The starting design is a 122-residue nanobody that sits against a helical stretch of a DUF4160 domain-containing protein from Pseudomonadota, with its CDR3 reaching a neighbouring target loop. All structures and binding effects here are computed, and none has been tested by experiment.

Target sequence: MLPFRLTVLRVVGLRFHFYSDEGTEPAHIHVDAGDAECKFWLSPVALARNRGMSAVDIRKIERLVYEYQVFLLEKYDDFQRQ

Starting design: QVQLAESGGGLVQAGGSLRLSCAASGRTSSLIAMGWFRQAPGKERDFVAGINLAIGSTYYADSVKGRFTITRDNYKNTLYLQMDSLKPEDTAVYYCKGYQPTSAPGRVKSVWGQGTLVTVSS

Predicted starting complex, target first:
Amino acid sequence: MLPFRLTVLRVVGLRFHFYSDEGTEPAHIHVDAGDAECKFWLSPVALARNRGMSAVDIRKIERLVYEYQVFLLEKYDDFQRQ
Amino acid sequence: QVQLAESGGGLVQAGGSLRLSCAASGRTSSLIAMGWFRQAPGKERDFVAGINLAIGSTYYADSVKGRFTITRDNYKNTLYLQMDSLKPEDTAVYYCKGYQPTSAPGRVKSVWGQGTLVTVSS
Repeated sequence: MLPFRLTVLRVVGLRFHFYSDEGTEPAHIHVDAGDAECKFWLSPVALARNRGMSAVDIRKIERLVYEYQVFLLEKYDDFQRQ
Repeated sequence: QVQLAESGGGLVQAGGSLRLSCAASGRTSSLIAMGWFRQAPGKERDFVAGINLAIGSTYYADSVKGRFTITRDNYKNTLYLQMDSLKPEDTAVYYCKGYQPTSAPGRVKSVWGQGTLVTVSS
């Protein structure tokens, strides 16, 4: 089966999503904005990877990850059960 | 190890209010988040509301936004769900959930209470 993206949240030009082939990783979320992307761990919240987000954008995204943490953890759990 | 115990369920008429409590005991400082879930007969368990314990951010299911309020008393280690403007479709067993990190890096364990029944009559 080919990997696919699952979008779980869109906020202020940011797309929060999972990839289908990352089910064995710790709880995490990918975030896209145009050509830039980053990855955050959810437990605890921490930047995992940054490709093209500014430091200002990373701080904004980190706050959004905290704000939506329970929602994102639940979507991760749902995704793991598939 | 963390234990969760819900209370405050009961029978209420449509339009009424209830407040649920979830008392947490044991190693409660290990929790990173908590939430409320509910399960109606014959249905899957559904998310109701959650709270991040680091900064206190809350998130609600669309079906309860504006009617339910999740809060936490850090001193008492108790999570609350204030339920206002109750509807018959809110009838369910309500469960408290804790999110606990495990010894495996980045893995989160679910800790559940035993549930409290809420019945909303029309």

Numbering runs sequentially along each chain, without an antibody scheme. The binder's CDR2 residues Asn52, Ala54, Ile55, Ser57 and Tyr59 lie along the target from Tyr66 to Phe71. Framework residues Phe47 and Phe37 rest on target Val70 and Glu74 respectively, and Ile32 in CDR1 meets target Ser43. In CDR3, Tyr99 covers target Val70, Leu73 and Glu74, Lys97 forms salt bridges with target Glu74 and Asp77, and Gly106 and Arg107 hydrogen-bond to the target backbone at Ala27 and Glu25. Each trial makes one replacement in the parent, the best design up to that point.

In trial 1, aspartate in place of Pro105 yields a binder predicted to grip the target more firmly than the parent. The CDR3 proline only grazes target Pro26, and the aspartate grazes Thr24 as well. Such light contacts explain little, though a freer backbone or a polar group near the threonine may help. Asp105 is carried forward.

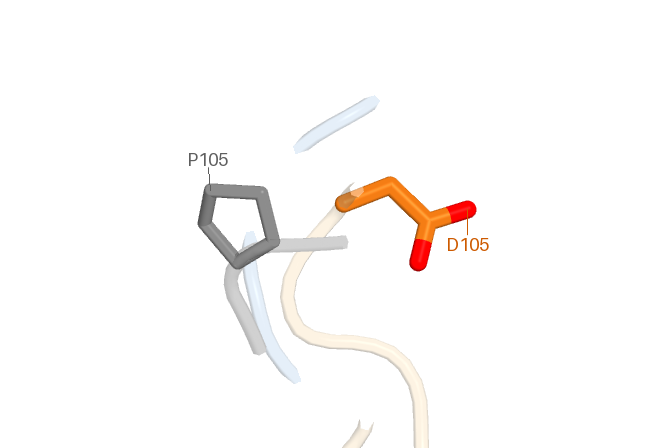
Aspartate (orange) in place of Pro105 (gray), with the old binder laid onto the new pose and no target residue (blue in other close-ups) near enough to draw. These views use one predicted model apiece and draw its polar contacts as dashes; the text goes by what most predictions agree on, which may be fewer bonds.

In trial 2, with asparagine in place of Gly50, predicted affinity falls far below the parent's. This CDR2 glycine is in faint contact with target Val70, and the variant cannot be placed reliably on the target. There may be no room for a polar side chain beside that hydrophobic residue. Gly50 stays.

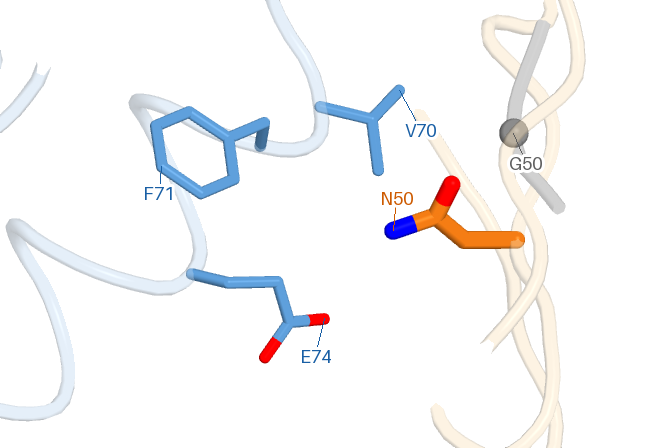
Asparagine in place of Gly50, with target Val70, Phe71 and Glu74.

Trial 3 puts arginine in place of Tyr99 and, by the model's reckoning, makes a far weaker binder than the parent. The CDR3 tyrosine lies against target Val70, Leu73 and Glu74 and hydrogen-bonds to the glutamate, whereas the variant has no dependable pose. Arginine could in principle pair with an acid, but it is probably a poor substitute for a ring over valine and leucine. Tyr99 stays.

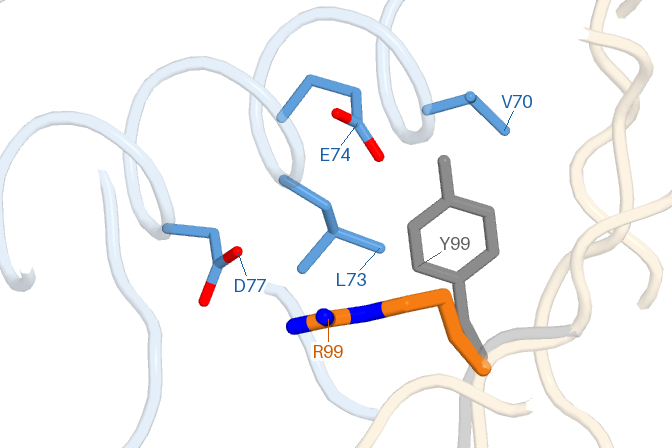
Arginine in place of Tyr99, laid onto the parent's pose, with target Val70, Leu73, Glu74 and Asp77.

Trial 4 sets tryptophan in place of Met34 against the parent, and the prediction is far worse. The CDR1 methionine hardly reaches target Val70, so lost contact does not explain why the variant's placement becomes uncertain. This position usually points into a nanobody's core, where a bulky ring could distort the binding face. Met34 is kept.

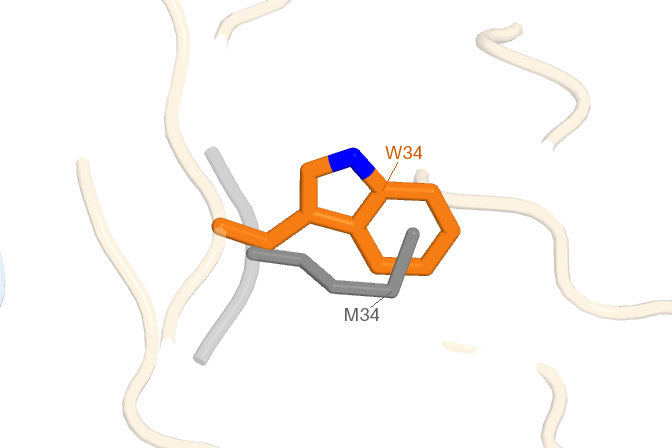
Tryptophan in place of Met34, with no target residue near enough to draw.

Once trial 5 puts glutamine in place of Ala33, binding is expected to decrease sharply relative to the parent. The CDR1 alanine brushes target Gln69 and Val70, and no convincing complex emerges with glutamine. As at position 50, a small residue may be what lets the target helix come close. Ala33 remains.

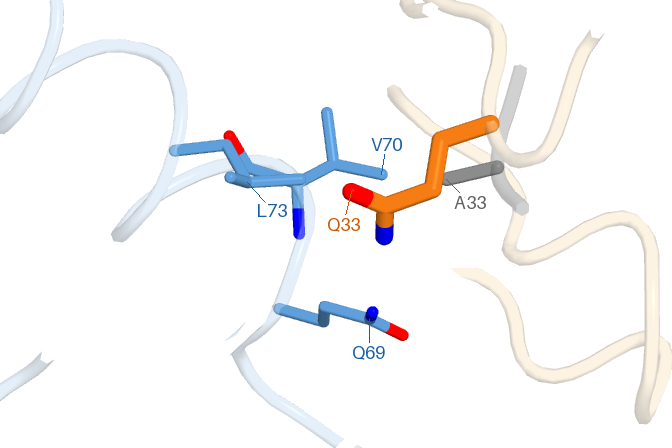
Glutamine in place of Ala33, with target Gln69, Val70 and Leu73.

In trial 6, leucine in place of Tyr59 yields a binder with a firmer predicted grip than the parent's. The CDR2 tyrosine leans on target Tyr68 and Phe71, while leucine keeps only Tyr68. The lost contact does not account for the gain, although a smaller hydrophobic side chain may fit more easily beside these rings. Leu59 joins Asp105 in the parent.

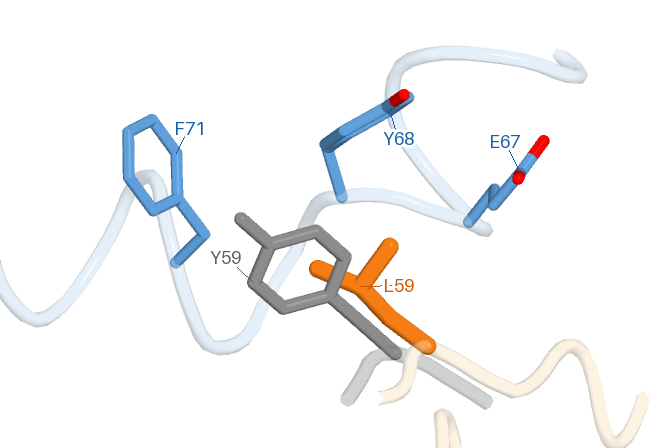
Leucine in place of Tyr59, with target Glu67, Tyr68 and Phe71.

In trial 7, with glutamate in place of Ala104, computed affinity is roughly preserved. Neither side chain makes lasting contact with the target, which suggests that this CDR3 position can leave a charge in solvent at little cost or benefit. The parent keeps Ala104.

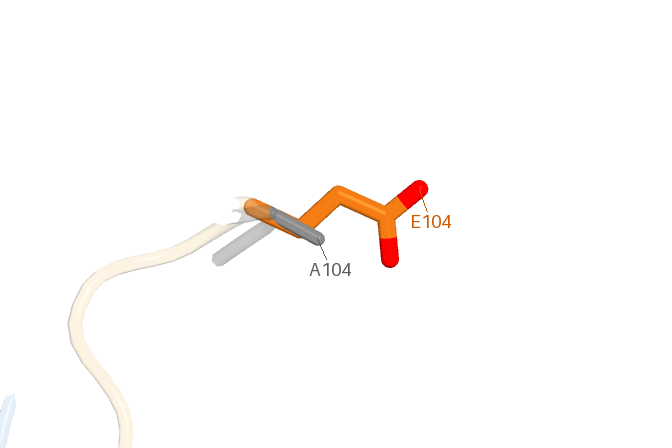
Glutamate in place of Ala104, with no target residue near enough to draw.

Trial 8 puts aspartate in place of Arg107, which the model reckons a far weaker binder than the parent. In this parent the CDR3 arginine only skims target Thr24, too little to explain why the variant lacks a reliable pose. Reversing the charge near target Glu25 may contribute, as may the shorter reach. Arg107 stays.

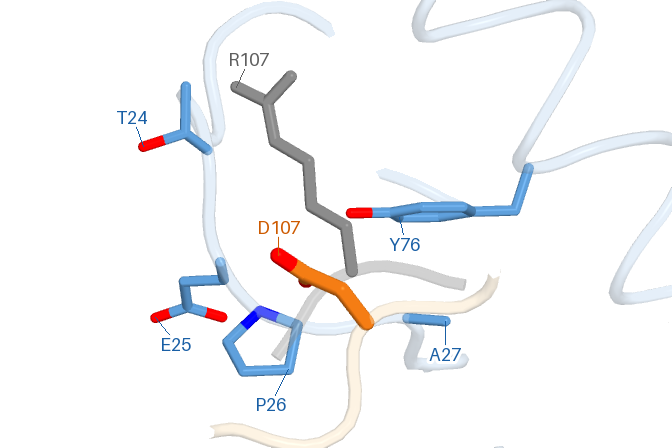
Aspartate in place of Arg107, with target Thr24, Glu25, Pro26, Ala27 and Tyr76.

Trial 9 compares phenylalanine in place of Ile55 with the parent, and predicted binding comes out worse. The CDR2 isoleucine rests on target Tyr66. Phenylalanine keeps that contact and adds target Arg63, so reaching more of the surface is no help here. The flat ring may suit Tyr66 less well than a compact aliphatic group does. Ile55 is retained.

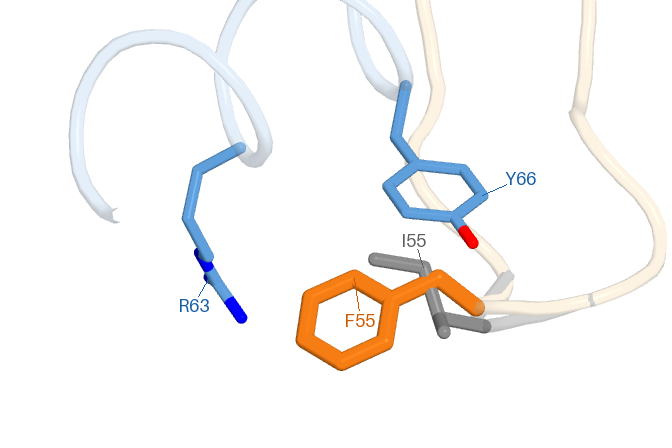
Phenylalanine in place of Ile55, with target Arg63 and Tyr66.

Once trial 10 puts threonine in place of Ile55, binding is expected to drop far below the parent's. Where isoleucine sits against target Tyr66, the variant has no well-defined position on the target. Threonine branches like isoleucine but is smaller and polar, so together with phenylalanine it suggests a need for a medium-sized hydrophobic side chain. The parent is unchanged.

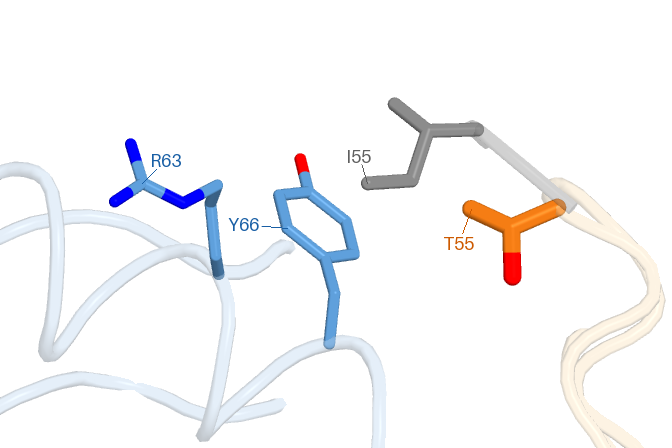
Threonine in place of Ile55, with target Arg63 and Tyr66.

In trial 11, valine in place of Ser57 yields a binder modelled to grip far less firmly than the parent. The CDR2 serine fits against target Tyr66 and Glu67, and valine retains only Glu67. A branched, nonpolar group probably sits less comfortably beside that acid than a small hydroxyl does. Ser57 stays.

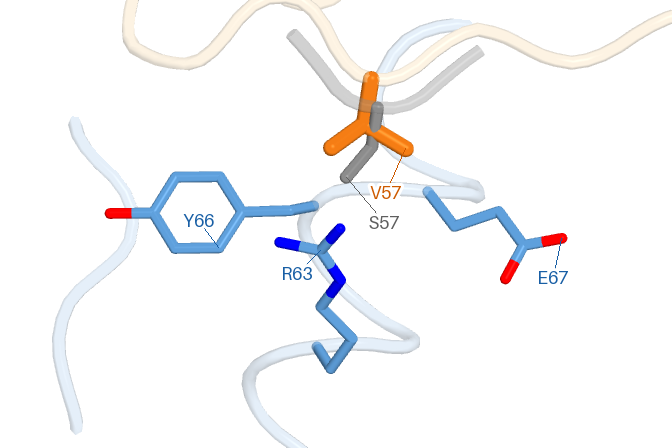
Valine in place of Ser57, with target Arg63, Tyr66 and Glu67.

In trial 12, with isoleucine in place of Gly106, predicted affinity climbs above the parent's. Both residues touch the target loop only lightly, glycine at Pro26 and Ala27 and isoleucine from Thr24 to Pro26. The clearer changes lie outside CDR3. Binder Ile32 gains packing against target Pro44, and binder Ala54 against target Tyr66. Binder Asn52 moves its hydrogen bond from target Gln69 to the backbone of target Tyr66, while binder Ser57 loses its packing on that tyrosine. The benefit may therefore come from a shift in how the whole binder sits. Ile106 is carried forward with Leu59 and Asp105.

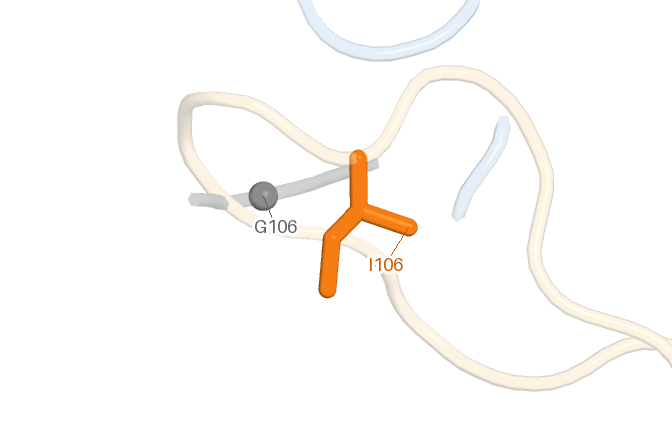
Isoleucine in place of Gly106, with the old binder laid onto the new pose and no target residue near enough to draw.

Trial 13 puts glutamine in place of Tyr99 and, by the model's reckoning, gives a far weaker binder than the parent. Tyrosine still covers target Val70, Leu73 and Glu74 and bonds to the last, while the variant cannot be positioned with confidence. Glutamine and arginine can both donate hydrogen bonds, so the aromatic ring is probably what they lack. Tyr99 is kept.

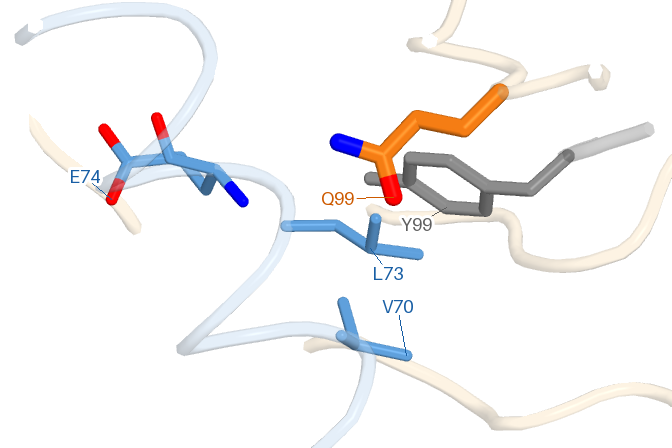
Glutamine in place of Tyr99, with target Val70, Leu73 and Glu74.

Trial 14 weighs tyrosine in place of Arg107 against the parent, and the computed result is far worse. In the current parent, arginine lies against target Thr24, Tyr76 and Gln80 and hydrogen-bonds to Gln80 and the Gly23 backbone. Its own backbone also bonds to that of target Ala27. The variant finds no trustworthy pose, perhaps because a rigid ring cannot reproduce arginine's flexible reach and hydrogen bonding. Arg107 remains.

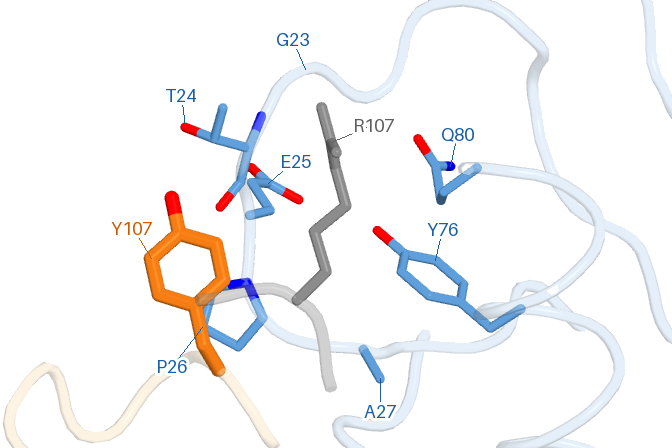
Tyrosine in place of Arg107, laid onto the parent's pose, with target Gly23 to Ala27, Tyr76 and Gln80.

Once trial 15 puts serine in place of Asn52, binding is expected to stay about level with the parent. Both residues pack against target Tyr66, but serine hydrogen-bonds to target Gln69 instead of the Tyr66 backbone. Binder Ala33 also settles against target Gln69, and binder Ser57 gains hydrogen bonds to the target backbone at Tyr66 and Glu67. CDR2 seems to trade one polar network for a comparable one. The parent keeps Asn52.

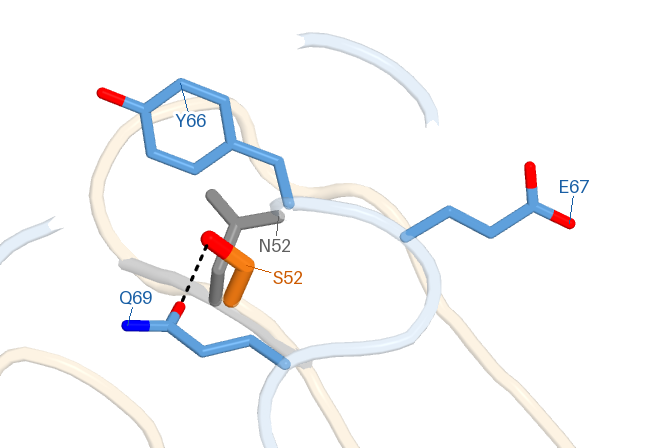
Serine in place of Asn52, with target Tyr66, Glu67 and Gln69.

In trial 16, tyrosine in place of Ile106 yields a binder predicted to hold the target far less firmly than the parent. Isoleucine brushes target Thr24 to Pro26, whereas tyrosine lies against target Trp41, Ser43, Pro44 and Ala46. Binder Asn52 and Arg107 gain hydrogen bonds to target Gln69 and the Thr24 backbone respectively, and binder Lys97 gains a salt bridge with target Asp77. However, the contacts that binder Ile32, Asn52 and Ala54 gained in trial 12 disappear. The large ring may draw the binder into a poorer overall fit. Ile106 stays.

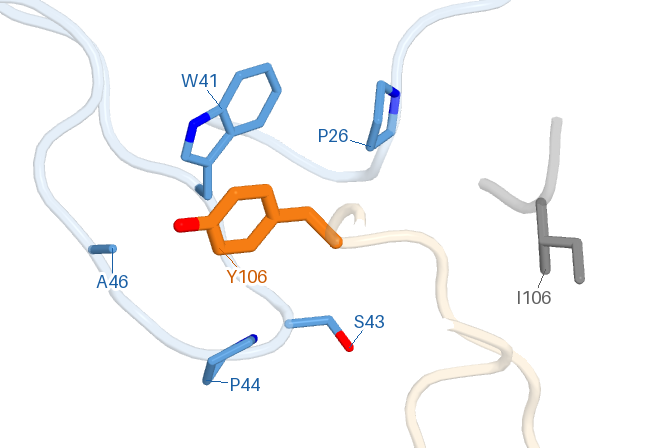
Tyrosine in place of Ile106, with the old binder laid onto the new pose beside target Pro26, Trp41, Ser43, Pro44 and Ala46.

In trial 17, with alanine in place of Thr102, modelled affinity is essentially preserved. Both CDR3 residues form a backbone-to-backbone hydrogen bond with target Ser43, while packing shifts from Ser43 to target Pro26. The main chain probably matters more here than the threonine side chain. The parent keeps Thr102.

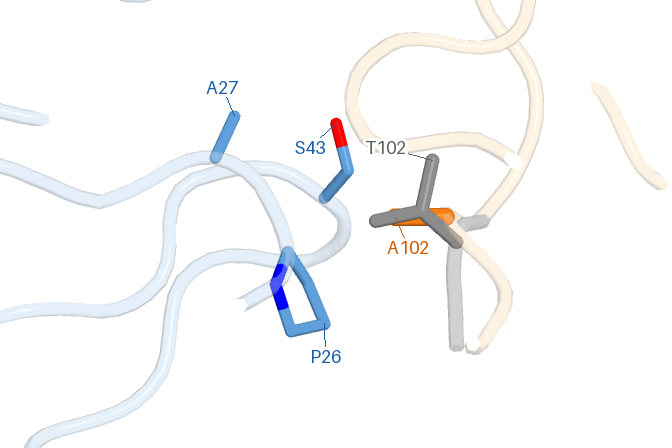
Alanine in place of Thr102, with target Pro26, Ala27 and Ser43.

Trial 18 puts phenylalanine in place of Arg107, and the model judges it a far weaker binder than the parent. Of arginine's contacts, only packing against target Gln80 survives. Binder Thr102 also loses its packing on target Ser43, though binder Asn52 gains a hydrogen bond to target Gln69. As with tyrosine, a ring appears unable to link the target's loop to its helix. Arg107 is retained.

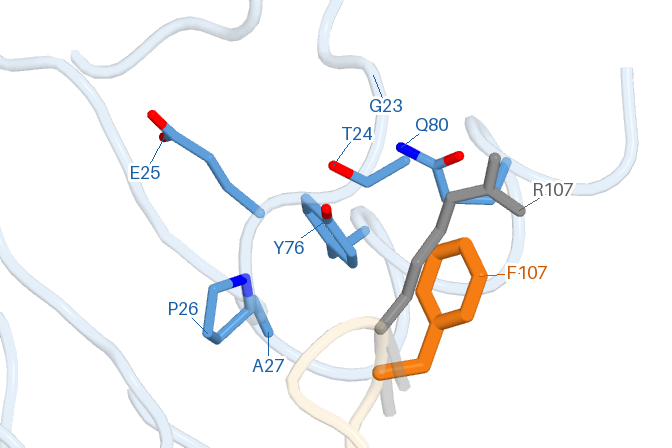
Phenylalanine in place of Arg107, with target Gly23 to Ala27, Tyr76 and Gln80.

Trial 19 tests aspartate in place of Arg107 against a parent that now carries Ile106, and the prediction is far worse. Arginine spans the target from Gly23 and Thr24 to Tyr76 and Gln80, while the variant again has no reliable placement. A short acid probably cannot cover that distance, and its charged side chain cannot donate the hydrogen bonds. Arg107 stays.

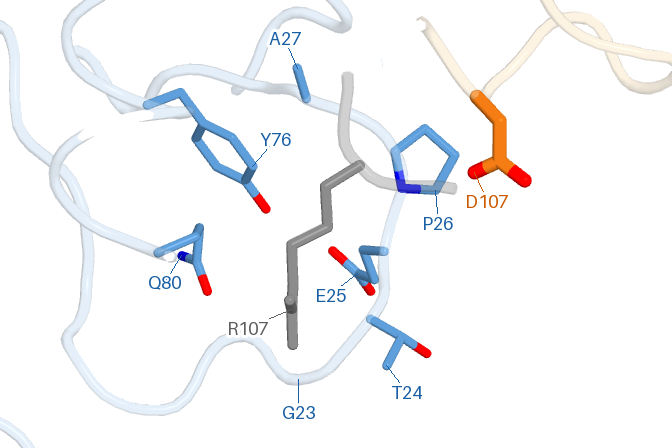
Aspartate in place of Arg107, laid onto the parent's pose, with target Gly23 to Ala27, Tyr76 and Gln80.

The best design overall has leucine in place of Tyr59, aspartate in place of Pro105 and isoleucine in place of Gly106. It is predicted to bind far better than the starting design, and its interface is modelled with confidence.

Final design: QVQLAESGGGLVQAGGSLRLSCAASGRTSSLIAMGWFRQAPGKERDFVAGINLAIGSTLYADSVKGRFTITRDNYKNTLYLQMDSLKPEDTAVYYCKGYQPTSADIRVKSVWGQGTLVTVSS

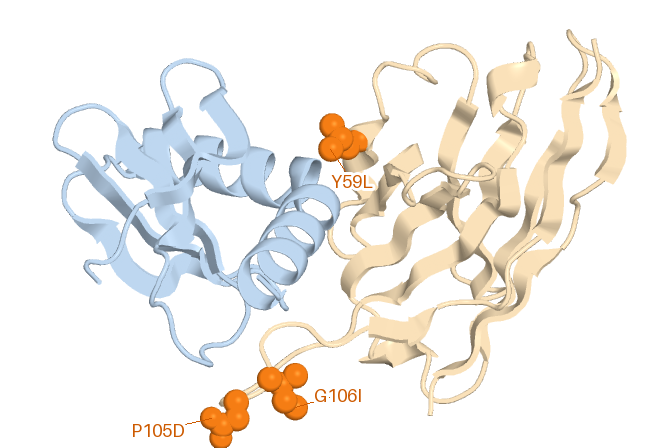
The whole final complex, with the target pale blue, the binder pale orange and the side chains that differ from the start as orange spheres.

Against this target, the predictions favor a binder that covers the helical surface from Tyr66 to Gln80 while holding the neighbouring loops. At the centre they favor tyrosine at binder position 99, with its ring over target Val70 and Leu73 and a hydrogen bond to Glu74. Binder Phe37, Phe47 and Lys97 share that patch, though no trial tests them. At 107 they favor arginine over an acid or a ring, apparently because it ties target Gly23 and Thr24 to Tyr76 and Gln80.

In CDR2 the predictions favor medium-sized aliphatic side chains against the target's tyrosines, with Ile55 on Tyr66 and Leu59 on Tyr68, along with small polar residues: serine at 57 and asparagine or serine at 52. In CDR3 they favor Asp105, which hydrogen-bonds to target Thr24 in the final complex, and Ile106, whose benefit seems indirect. Alanine at 102 and glutamate at 104 make little predicted difference.

The replacements to avoid, by the same predictions, are glutamine at 33, tryptophan at 34, asparagine at 50 and valine at 57, all of which add bulk, and polar substitutes for the packing at 55 and 99. Phenylalanine at 55 and tyrosine at 106 are also disfavored, even though both reach new parts of the target.